# Designing a minibinder for a DUF1934 protein

How can a small helical protein cover an oily surface while accommodating the charged and polar groups around it? That is the problem posed by this site on a DUF1934 domain-containing protein from Bacillota, where strands bearing hydrophobic side chains lie beside polar loops.

Target sequence: MAKIPIRIHMISNDTVQDFETFGIYDANLGILKYVDCDSSKTHVLLDFHNGTLTRENKDIKFILTFDINKDKILNCKLKEMNQILSFNLKTISLEQQEHLFRVSYEIIVERETISKIYYEINY

Starting binder, 75 residues: MDADEVVEYIEEVIDKNFEDLSEKEIQKMEPVVKFFLDNQKKIIKKGKIDLLKLEEYVKFVTKFLEYQKKKEKEK

Predicted complex (target, then binder):
Amino acid sequence: MAKIPIRIHMISNDTVQDFETFGIYDANLGILKYVDCDSSKTHVLLDFHNGTLTRENKDIKFILTFDINKDKILNCKLKEMNQILSFNLKTISLEQQEHLFRVSYEIIVERETISKIYYEINY
Amino acid sequence: MDADEVVEYIEEVIDKNFEDLSEKEIQKMEPVVKFFLDNQKKIIKKGKIDLLKLEEYVKFVTKFLEYQKKKEKEK
Repeated sequence: MAKIPIRIHMISNDTVQDFETFGIYDANLGILKYVDCDSSKTHVLLDFHNGTLTRENKDIKFILTFDINKDKILNCKLKEMNQILSFNLKTISLEQQEHLFRVSYEIIVERETISKIYYEINY
Repeated sequence: MDADEVVEYIEEVIDKNFEDLSEKEIQKMEPVVKFFLDNQKKIIKKGKIDLLKLEEYVKFVTKFLEYQKKKEKEK
């Protein structure tokens, strides 16, 4: 594993987030880990082999599984409430190259798109 | 109570410290948190809440539940 500089660019509906941080990258395992710049210091794990993105802090854990060919279920664990909340995840585009990951996806609740997200990491 | 009222209330108080809220405001939180626990998808849909905003709402609800546990222990 190596500590490397990374750049995150995300567009969620009307909100744009850009920041730079350091991540822990393991090319053999195909994983990148970093800590988000949010107040909860959310731990993010990107698994390039499985096409998953995990966000976890003390309050919530959710795992996004990206598949351009098939809609997936996004499960959000609400830890203090001991509940699991499930959404539909539709992957619109997915591209992985050496040092670049980008994905566009939608979160769907009761057949209505509530979030459109573009997520890009330069690592 | 409906989802619009809950979203509006949560947005009003989400960044406030519980120590800065009046007793009336604290009492008003209980039915709001109960509505959220029973109606998460309705609130998310009505408020058009993305995943990051959901994290903020969950953090708020969690802090309230921890506050209630603390108050129960002090009795």

All structures and outcomes here are computed, not measured. Each trial is compared with the parent sequence, the best design up to that point. Substitutions are always in the binder, and target residues are identified as such.

## Trial 1

How would phenylalanine in place of Lys45 and asparagine in place of Glu55 change engagement with the target?

Prediction: Engagement weakens. Lys45, in helix 3, forms salt bridges with target Glu110 and Glu112, and Glu55, in helix 4, forms one with target Arg55. The neutral replacements still touch the target, and Asn55 hydrogen-bonds to its Asn57, but this apparently fails to repay the lost charge pairs.

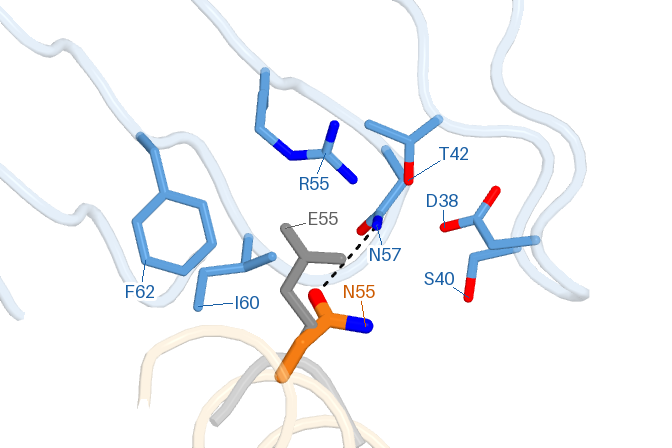
Asparagine (orange) in place of Glu55 (gray), with target residues in blue, including Arg55 and Asn57. Throughout, dashed lines are the polar contacts of just the one model drawn; the text goes by what most predictions agree on, which may be fewer bonds.

## Trial 2

Is the binder stronger or weaker with serine in place of Thr62 and arginine in place of Glu66?

Prediction: Far stronger, and both substitutions carry forward. In helix 4, Ser62 lies against target Asp59 and Glu80, as threonine does. Glu66 pairs with target Lys58 but sits near the like-charged target Glu80. Arg66 bridges both target acids, which plausibly outweighs its own closeness to the lysine, although neither substitution is tested alone.

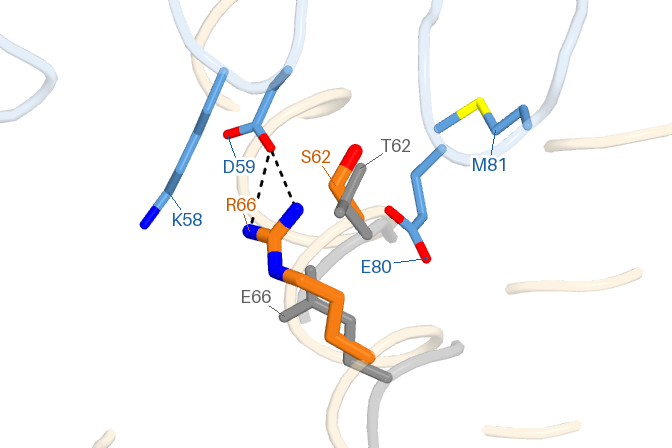
Arginine in place of Glu66 and serine in place of Thr62, with target Lys58, Asp59 and Glu80.

## Trial 3

Do valine in place of Leu37 and threonine in place of Ser62 help the binder stick?

Prediction: No, binding is much worse. Leu37, in helix 2, touches target Met81 and hydrogen-bonds through its backbone to target Gln83. The variant cannot be placed reliably, so its contacts are unknown. Both replacements branch near the backbone, which may strain their helices.

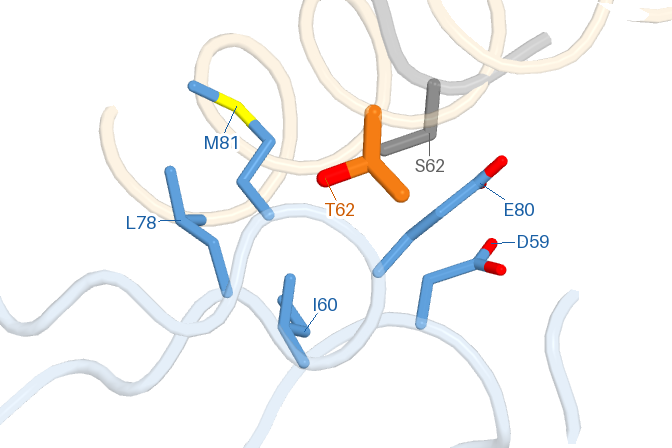
Threonine in place of Ser62, with target Asp59, Glu80 and Met81.

## Trial 4

What happens to engagement with methionine in place of Phe36, aspartate in place of Glu55 and proline in place of Arg66?

Prediction: It falls sharply, and no dependable complex emerges. Proline cannot keep arginine's salt bridges and probably disrupts helix 4. The other substitutions may disturb Phe36's contact with target Met81 and Glu55's reach to target Arg55.

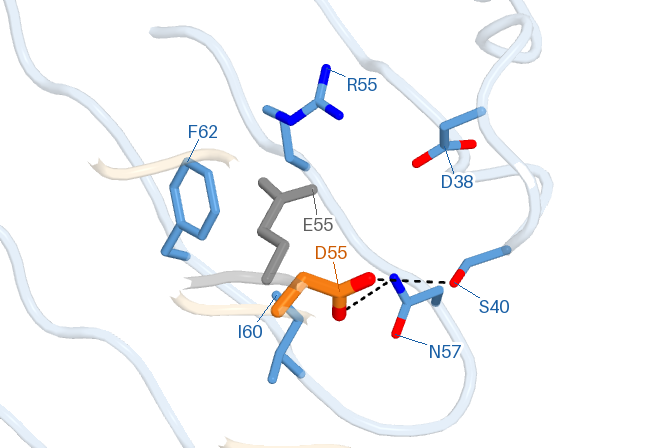
Aspartate in place of Glu55, with target Asp38 and Arg55.

## Trial 5

Do tyrosine in place of Lys48, alanine in place of Leu51 and leucine in place of Val58 give a stronger or weaker binder?

Prediction: A weaker one. Loop position 48 loses its salt bridge to target Glu112. In helix 4, Ala51 gives up leucine's contacts with target Phe62 and Leu74. Leu58 reaches target Phe62, Cys76 and Leu85 while leaving target Ile60 and Met81, seemingly too little compensation.

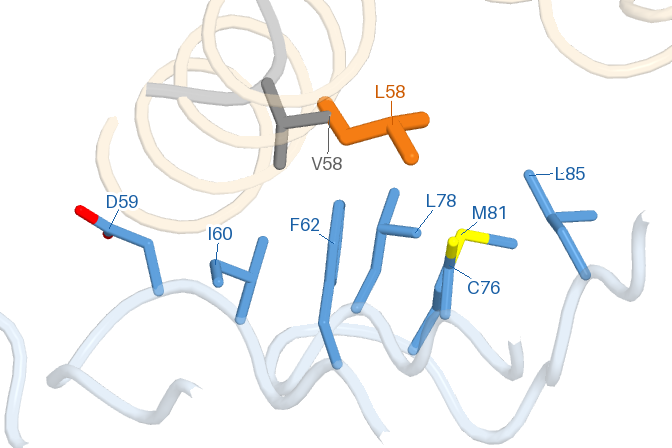
Leucine in place of Val58, with target Phe62, Cys76, Leu78 and Leu85.

## Trial 6

Does binding improve with glutamate in place of Ile44, proline in place of Leu51 and serine in place of Val61?

Prediction: No, it is far worse, and the binder's placement becomes uncertain. In the parent sequence, Ile44 covers target Phe87 and Ile114, Leu51 meets target Phe62 and Leu74, and Val61 touches target Met81. Polar groups and a helix-breaking proline probably suit these oily surfaces poorly.

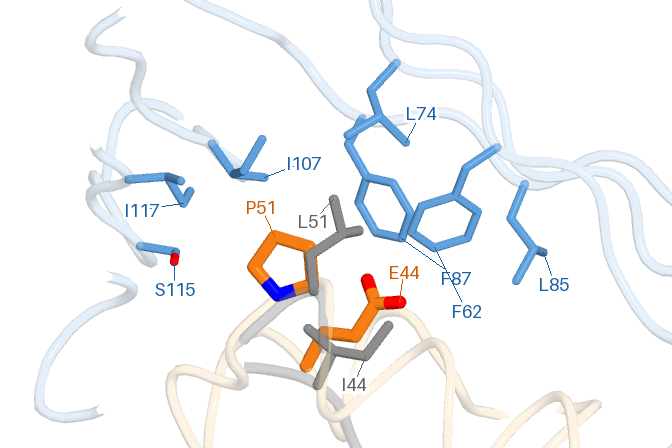
Proline in place of Leu51 and glutamate in place of Ile44, with target Phe62, Leu74 and Phe87.

## Trial 7

How would methionine in place of Asp50 and tyrosine in place of Glu55 affect engagement?

Prediction: It weakens greatly. Loop position 50 trades a hydrogen bond with target Ser12 for packing against target Asn13. Tyr55 hydrogen-bonds to target Arg55 instead of forming a salt bridge. The added bulk may fit poorly, but the contacts do not explain so large a drop.

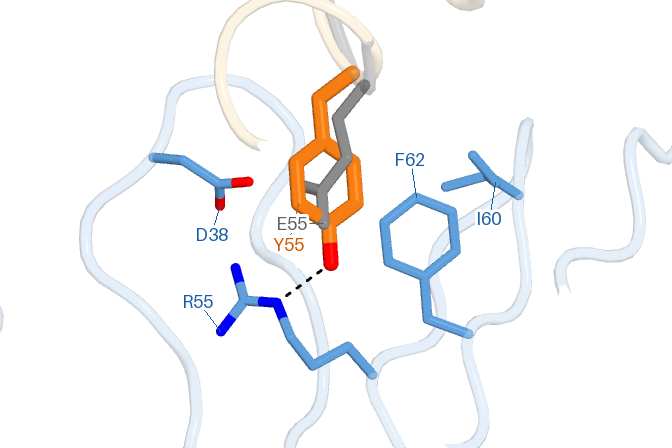
Tyrosine in place of Glu55, with target Arg55, Ile60 and Phe62.

## Trial 8

Which describes a binder with glutamine in place of both Asp50 and Glu55, and alanine in place of Val58: stronger or weaker?

Prediction: Weaker. Gln50 bonds to the backbone of target Ser12, and Gln55 exchanges a salt bridge for hydrogen bonds to target Asp38, Thr42 and Arg55. Ala58 scarcely reaches valine's partners, target Ile60, Leu78 and Met81, so looser packing may contribute.

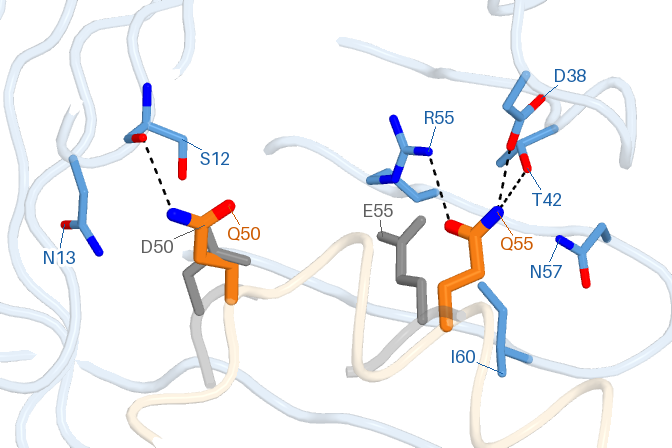
Glutamine in place of Glu55 and Asp50, with target Ser12, Asp38, Thr42 and Arg55.

## Trial 9

Does the binder hold on better with leucine in place of Phe36 and asparagine in place of Leu51?

Prediction: No, much worse. Leu36 loses the ring's contact with target Met81. Asn51 hydrogen-bonds to target Tyr105 but leaves target Leu74, and setting an amide against target Phe62 and Ile107 is probably costly.

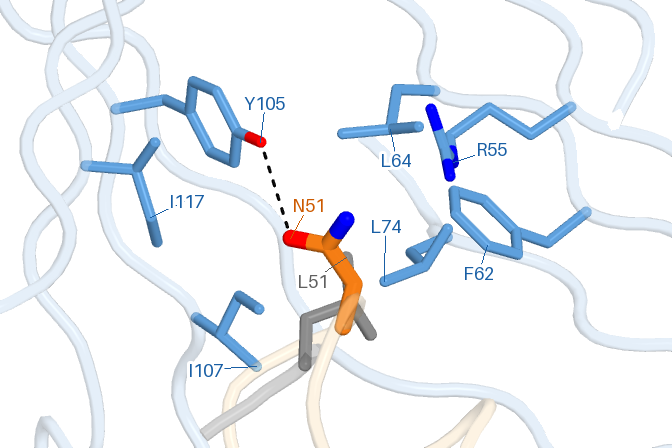
Asparagine in place of Leu51, with target Phe62, Leu74, Tyr105 and Ile107.

## Trial 10

How does engagement respond to lysine in place of both Leu51 and Arg66?

Prediction: It drops steeply, leaving no trustworthy structure to inspect. Lys66 preserves a positive charge, whereas Lys51 introduces one where leucine meets target Phe62 and Leu74. The latter seems more disruptive, though the effects are not separated.

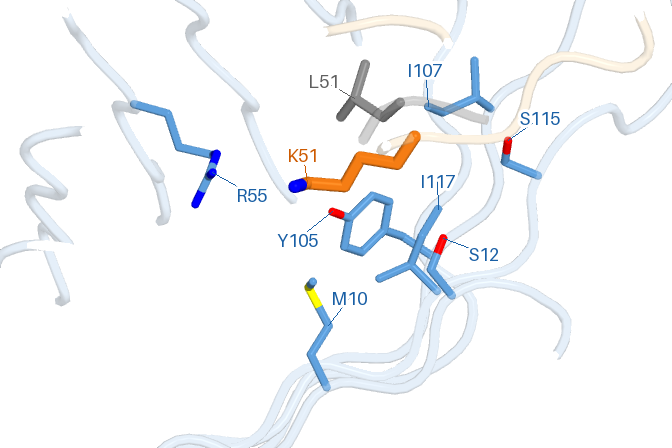
Lysine in place of Leu51, with target Met10, Tyr105, Ile107 and Ile117.

## Trial 11

Is binding stronger or weaker with tyrosine in place of Lys45 and phenylalanine in place of Leu51?

Prediction: Far weaker. Phe51 retains contact with target Phe62 and Leu74 and adds a backbone hydrogen bond to target Ser115. Tyr45 loses both the salt bridge to target Glu110 and the contact with target Val109, which may account for part of the decline.

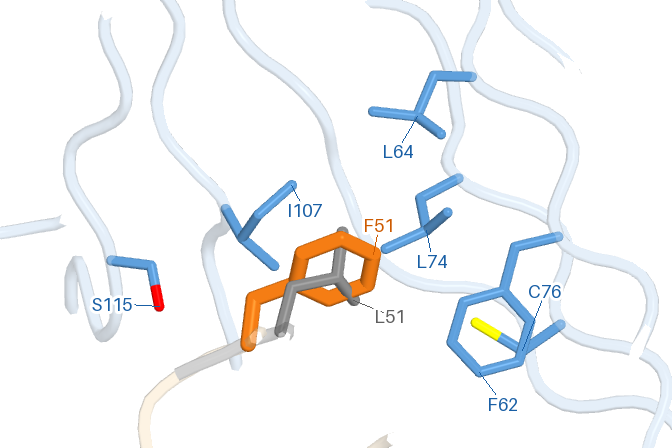
Phenylalanine in place of Leu51, with target Phe62, Leu74 and Ser115.

## Trial 12

Do glutamine in place of Leu52 and glutamate in place of Val58 improve binding?

Prediction: No, it stays about level, and the parent sequence is retained. Gln52 only grazes the target, losing leucine's contact with its Met10. Glu58 meets target Phe62 instead of valine's hydrophobic partners. New contacts elsewhere, including Leu51 against target Ile117, may offset these losses.

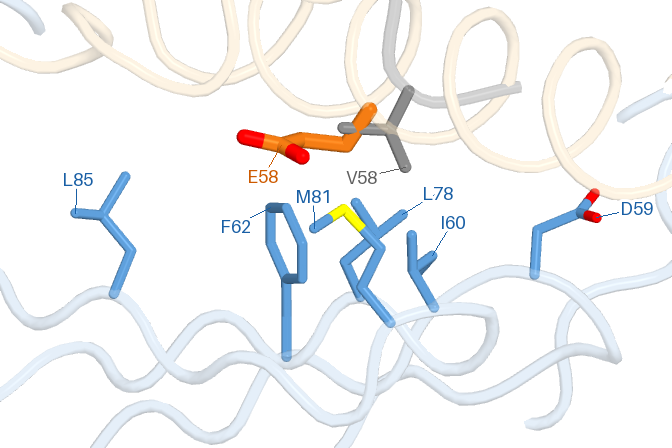
Glutamate in place of Val58, with target Ile60, Phe62, Leu78 and Met81.

## Trial 13

How would glutamate in place of Leu37 and serine in place of Glu55 change engagement?

Prediction: It strengthens, and both substitutions join the parent sequence. Glu37 keeps the contact with target Met81 and the backbone bond to target Gln83. Little Ser55 gives up the bridge to target Arg55 but also removes a negative charge near target Asp38, perhaps an acceptable trade. The contacts leave the source of the gain unclear.

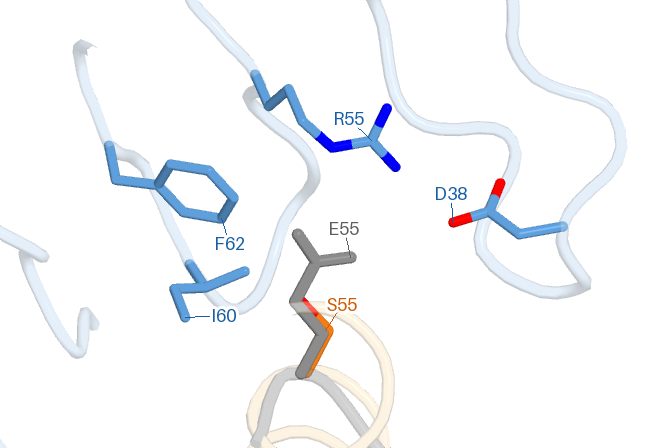
Serine in place of Glu55, with target Asp38, Arg55, Ile60 and Phe62.

## Trial 14

Do glutamine in place of Glu37, tryptophan in place of Lys45 and alanine in place of Ser62 make a stronger or weaker binder?

Prediction: A much weaker one. Positions 37 and 62 keep their partners. Trp45 rests against target Val109 and Glu110 and hydrogen-bonds to target Glu112, but cannot form lysine's salt bridge. Losing that charge, or serine's hydroxyl, may be responsible.

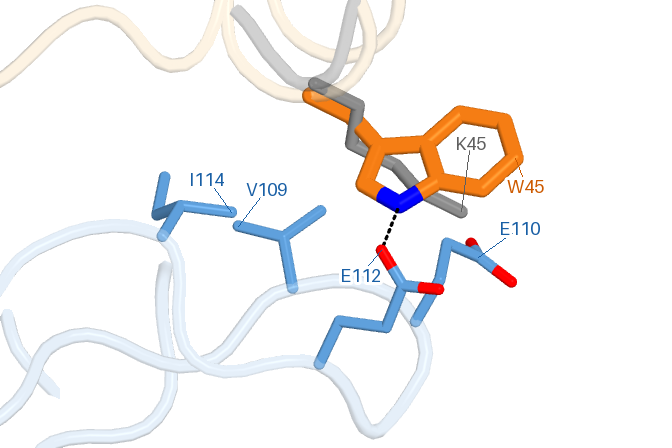
Tryptophan in place of Lys45, with target Val109, Glu110 and Glu112.

## Trial 15

Does the binder stick better with isoleucine in place of Lys41, tyrosine in place of Leu54 and glutamate in place of Ser55?

Prediction: Yes, and all three carry forward. In helix 3, position 41 moves from target Leu85 and the backbone of target Ser86 to target Phe87, Val109 and Glu110. Tyr54, in helix 4, keeps target Phe87 and exchanges target Ile60 and Leu85 for target Phe62. Glu55 restores the bridge to target Arg55. Better coverage of the aromatic patch plausibly helps.

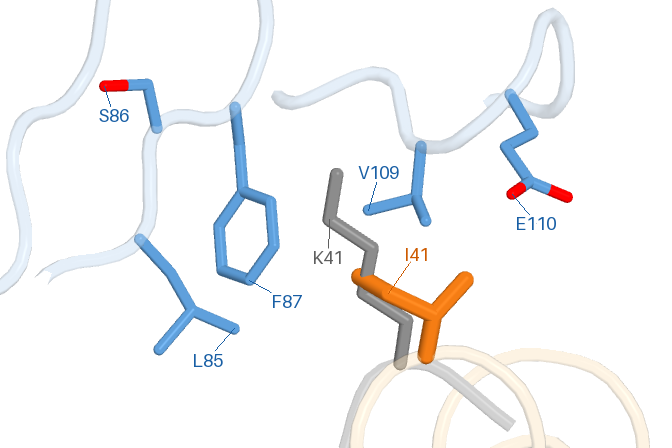
Isoleucine in place of Lys41, with target Phe87, Val109 and Glu110.

## Trial 16

What do arginine in place of Glu56 and asparagine in place of Lys59 do to engagement?

Prediction: It is essentially unchanged, so the parent sequence stays. Position 56 has no lasting target contact with either side chain. Lys59 hydrogen-bonds to target Ser39 and Ser40, and Asn59 keeps the latter bond, which may suffice.

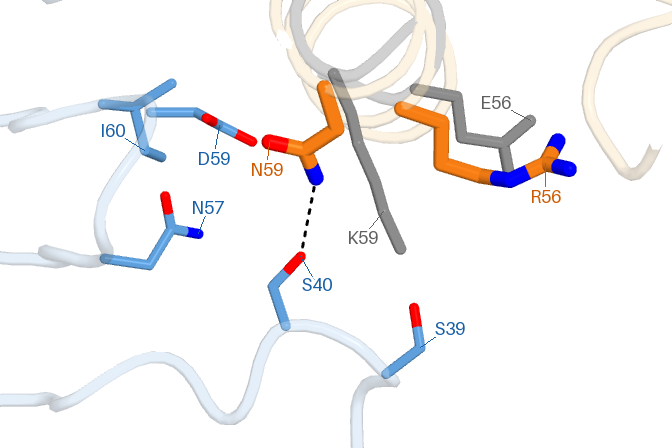
Asparagine in place of Lys59 and arginine in place of Glu56, with target Ser39 and Ser40.

## Trial 17

Is the binder stronger or weaker with glycine in place of Ile49 and lysine in place of Glu55?

Prediction: Weaker. Lys55 pairs with target Asp38 instead of target Arg55. Ile49 only brushes target Ile114, while Gly49 bonds through its backbone to target Ser115. A more flexible loop may unsettle helix 3, where Ile41 loses target Glu110 and Ile44 loses target Ile114.

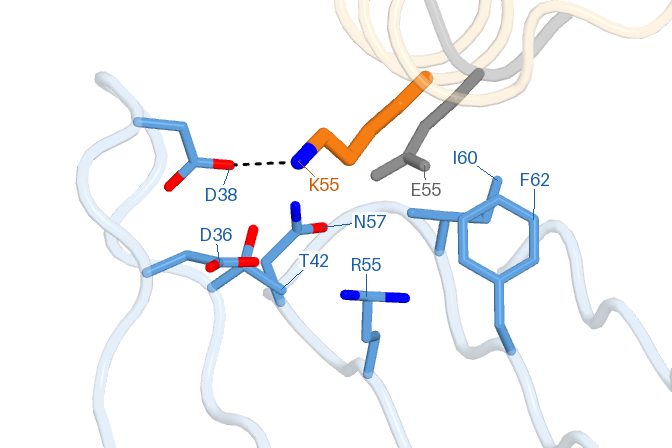
Lysine in place of Glu55, with target Asp38, Arg55, Ile60 and Phe62.

## What this target wants

The best design comes from trial 15 and is predicted to bind far better than the start, with a confidently modelled interface. It carries Glu37, Ile41, Tyr54, Ser62 and Arg66, with Glu55 restored.

Final sequence: MDADEVVEYIEEVIDKNFEDLSEKEIQKMEPVVKFFEDNQIKIIKKGKIDLLKYEEYVKFVSKFLRYQKKKEKEK

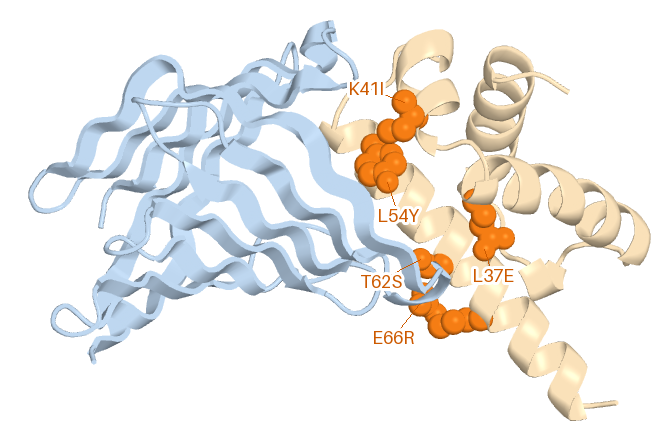
The final complex, with the target pale blue, the binder pale orange and side chains that differ from the start as orange spheres.

The predictions favor a hydrophobic center: binder Ile41, Ile44 and Tyr54 around target Phe87, Leu51 against target Leu74, and Phe36, Val58 and Val61 around target Met81. Every variant replacing Leu51 fares worse, though always alongside other substitutions.

At the edges, they favor positive side chains facing target acids: Lys45 beside target Glu110, and Arg66, accompanied by small Ser62, beside target Asp59 and Glu80. Binder position 55 accommodates glutamate or serine, positions 56 and 59 appear tolerant, and even Gln52 with Glu58 leaves predicted binding level.

The predictions argue against aromatic rings in place of Lys45, proline in helix 4, and smaller, bulkier or polar replacements for Leu51.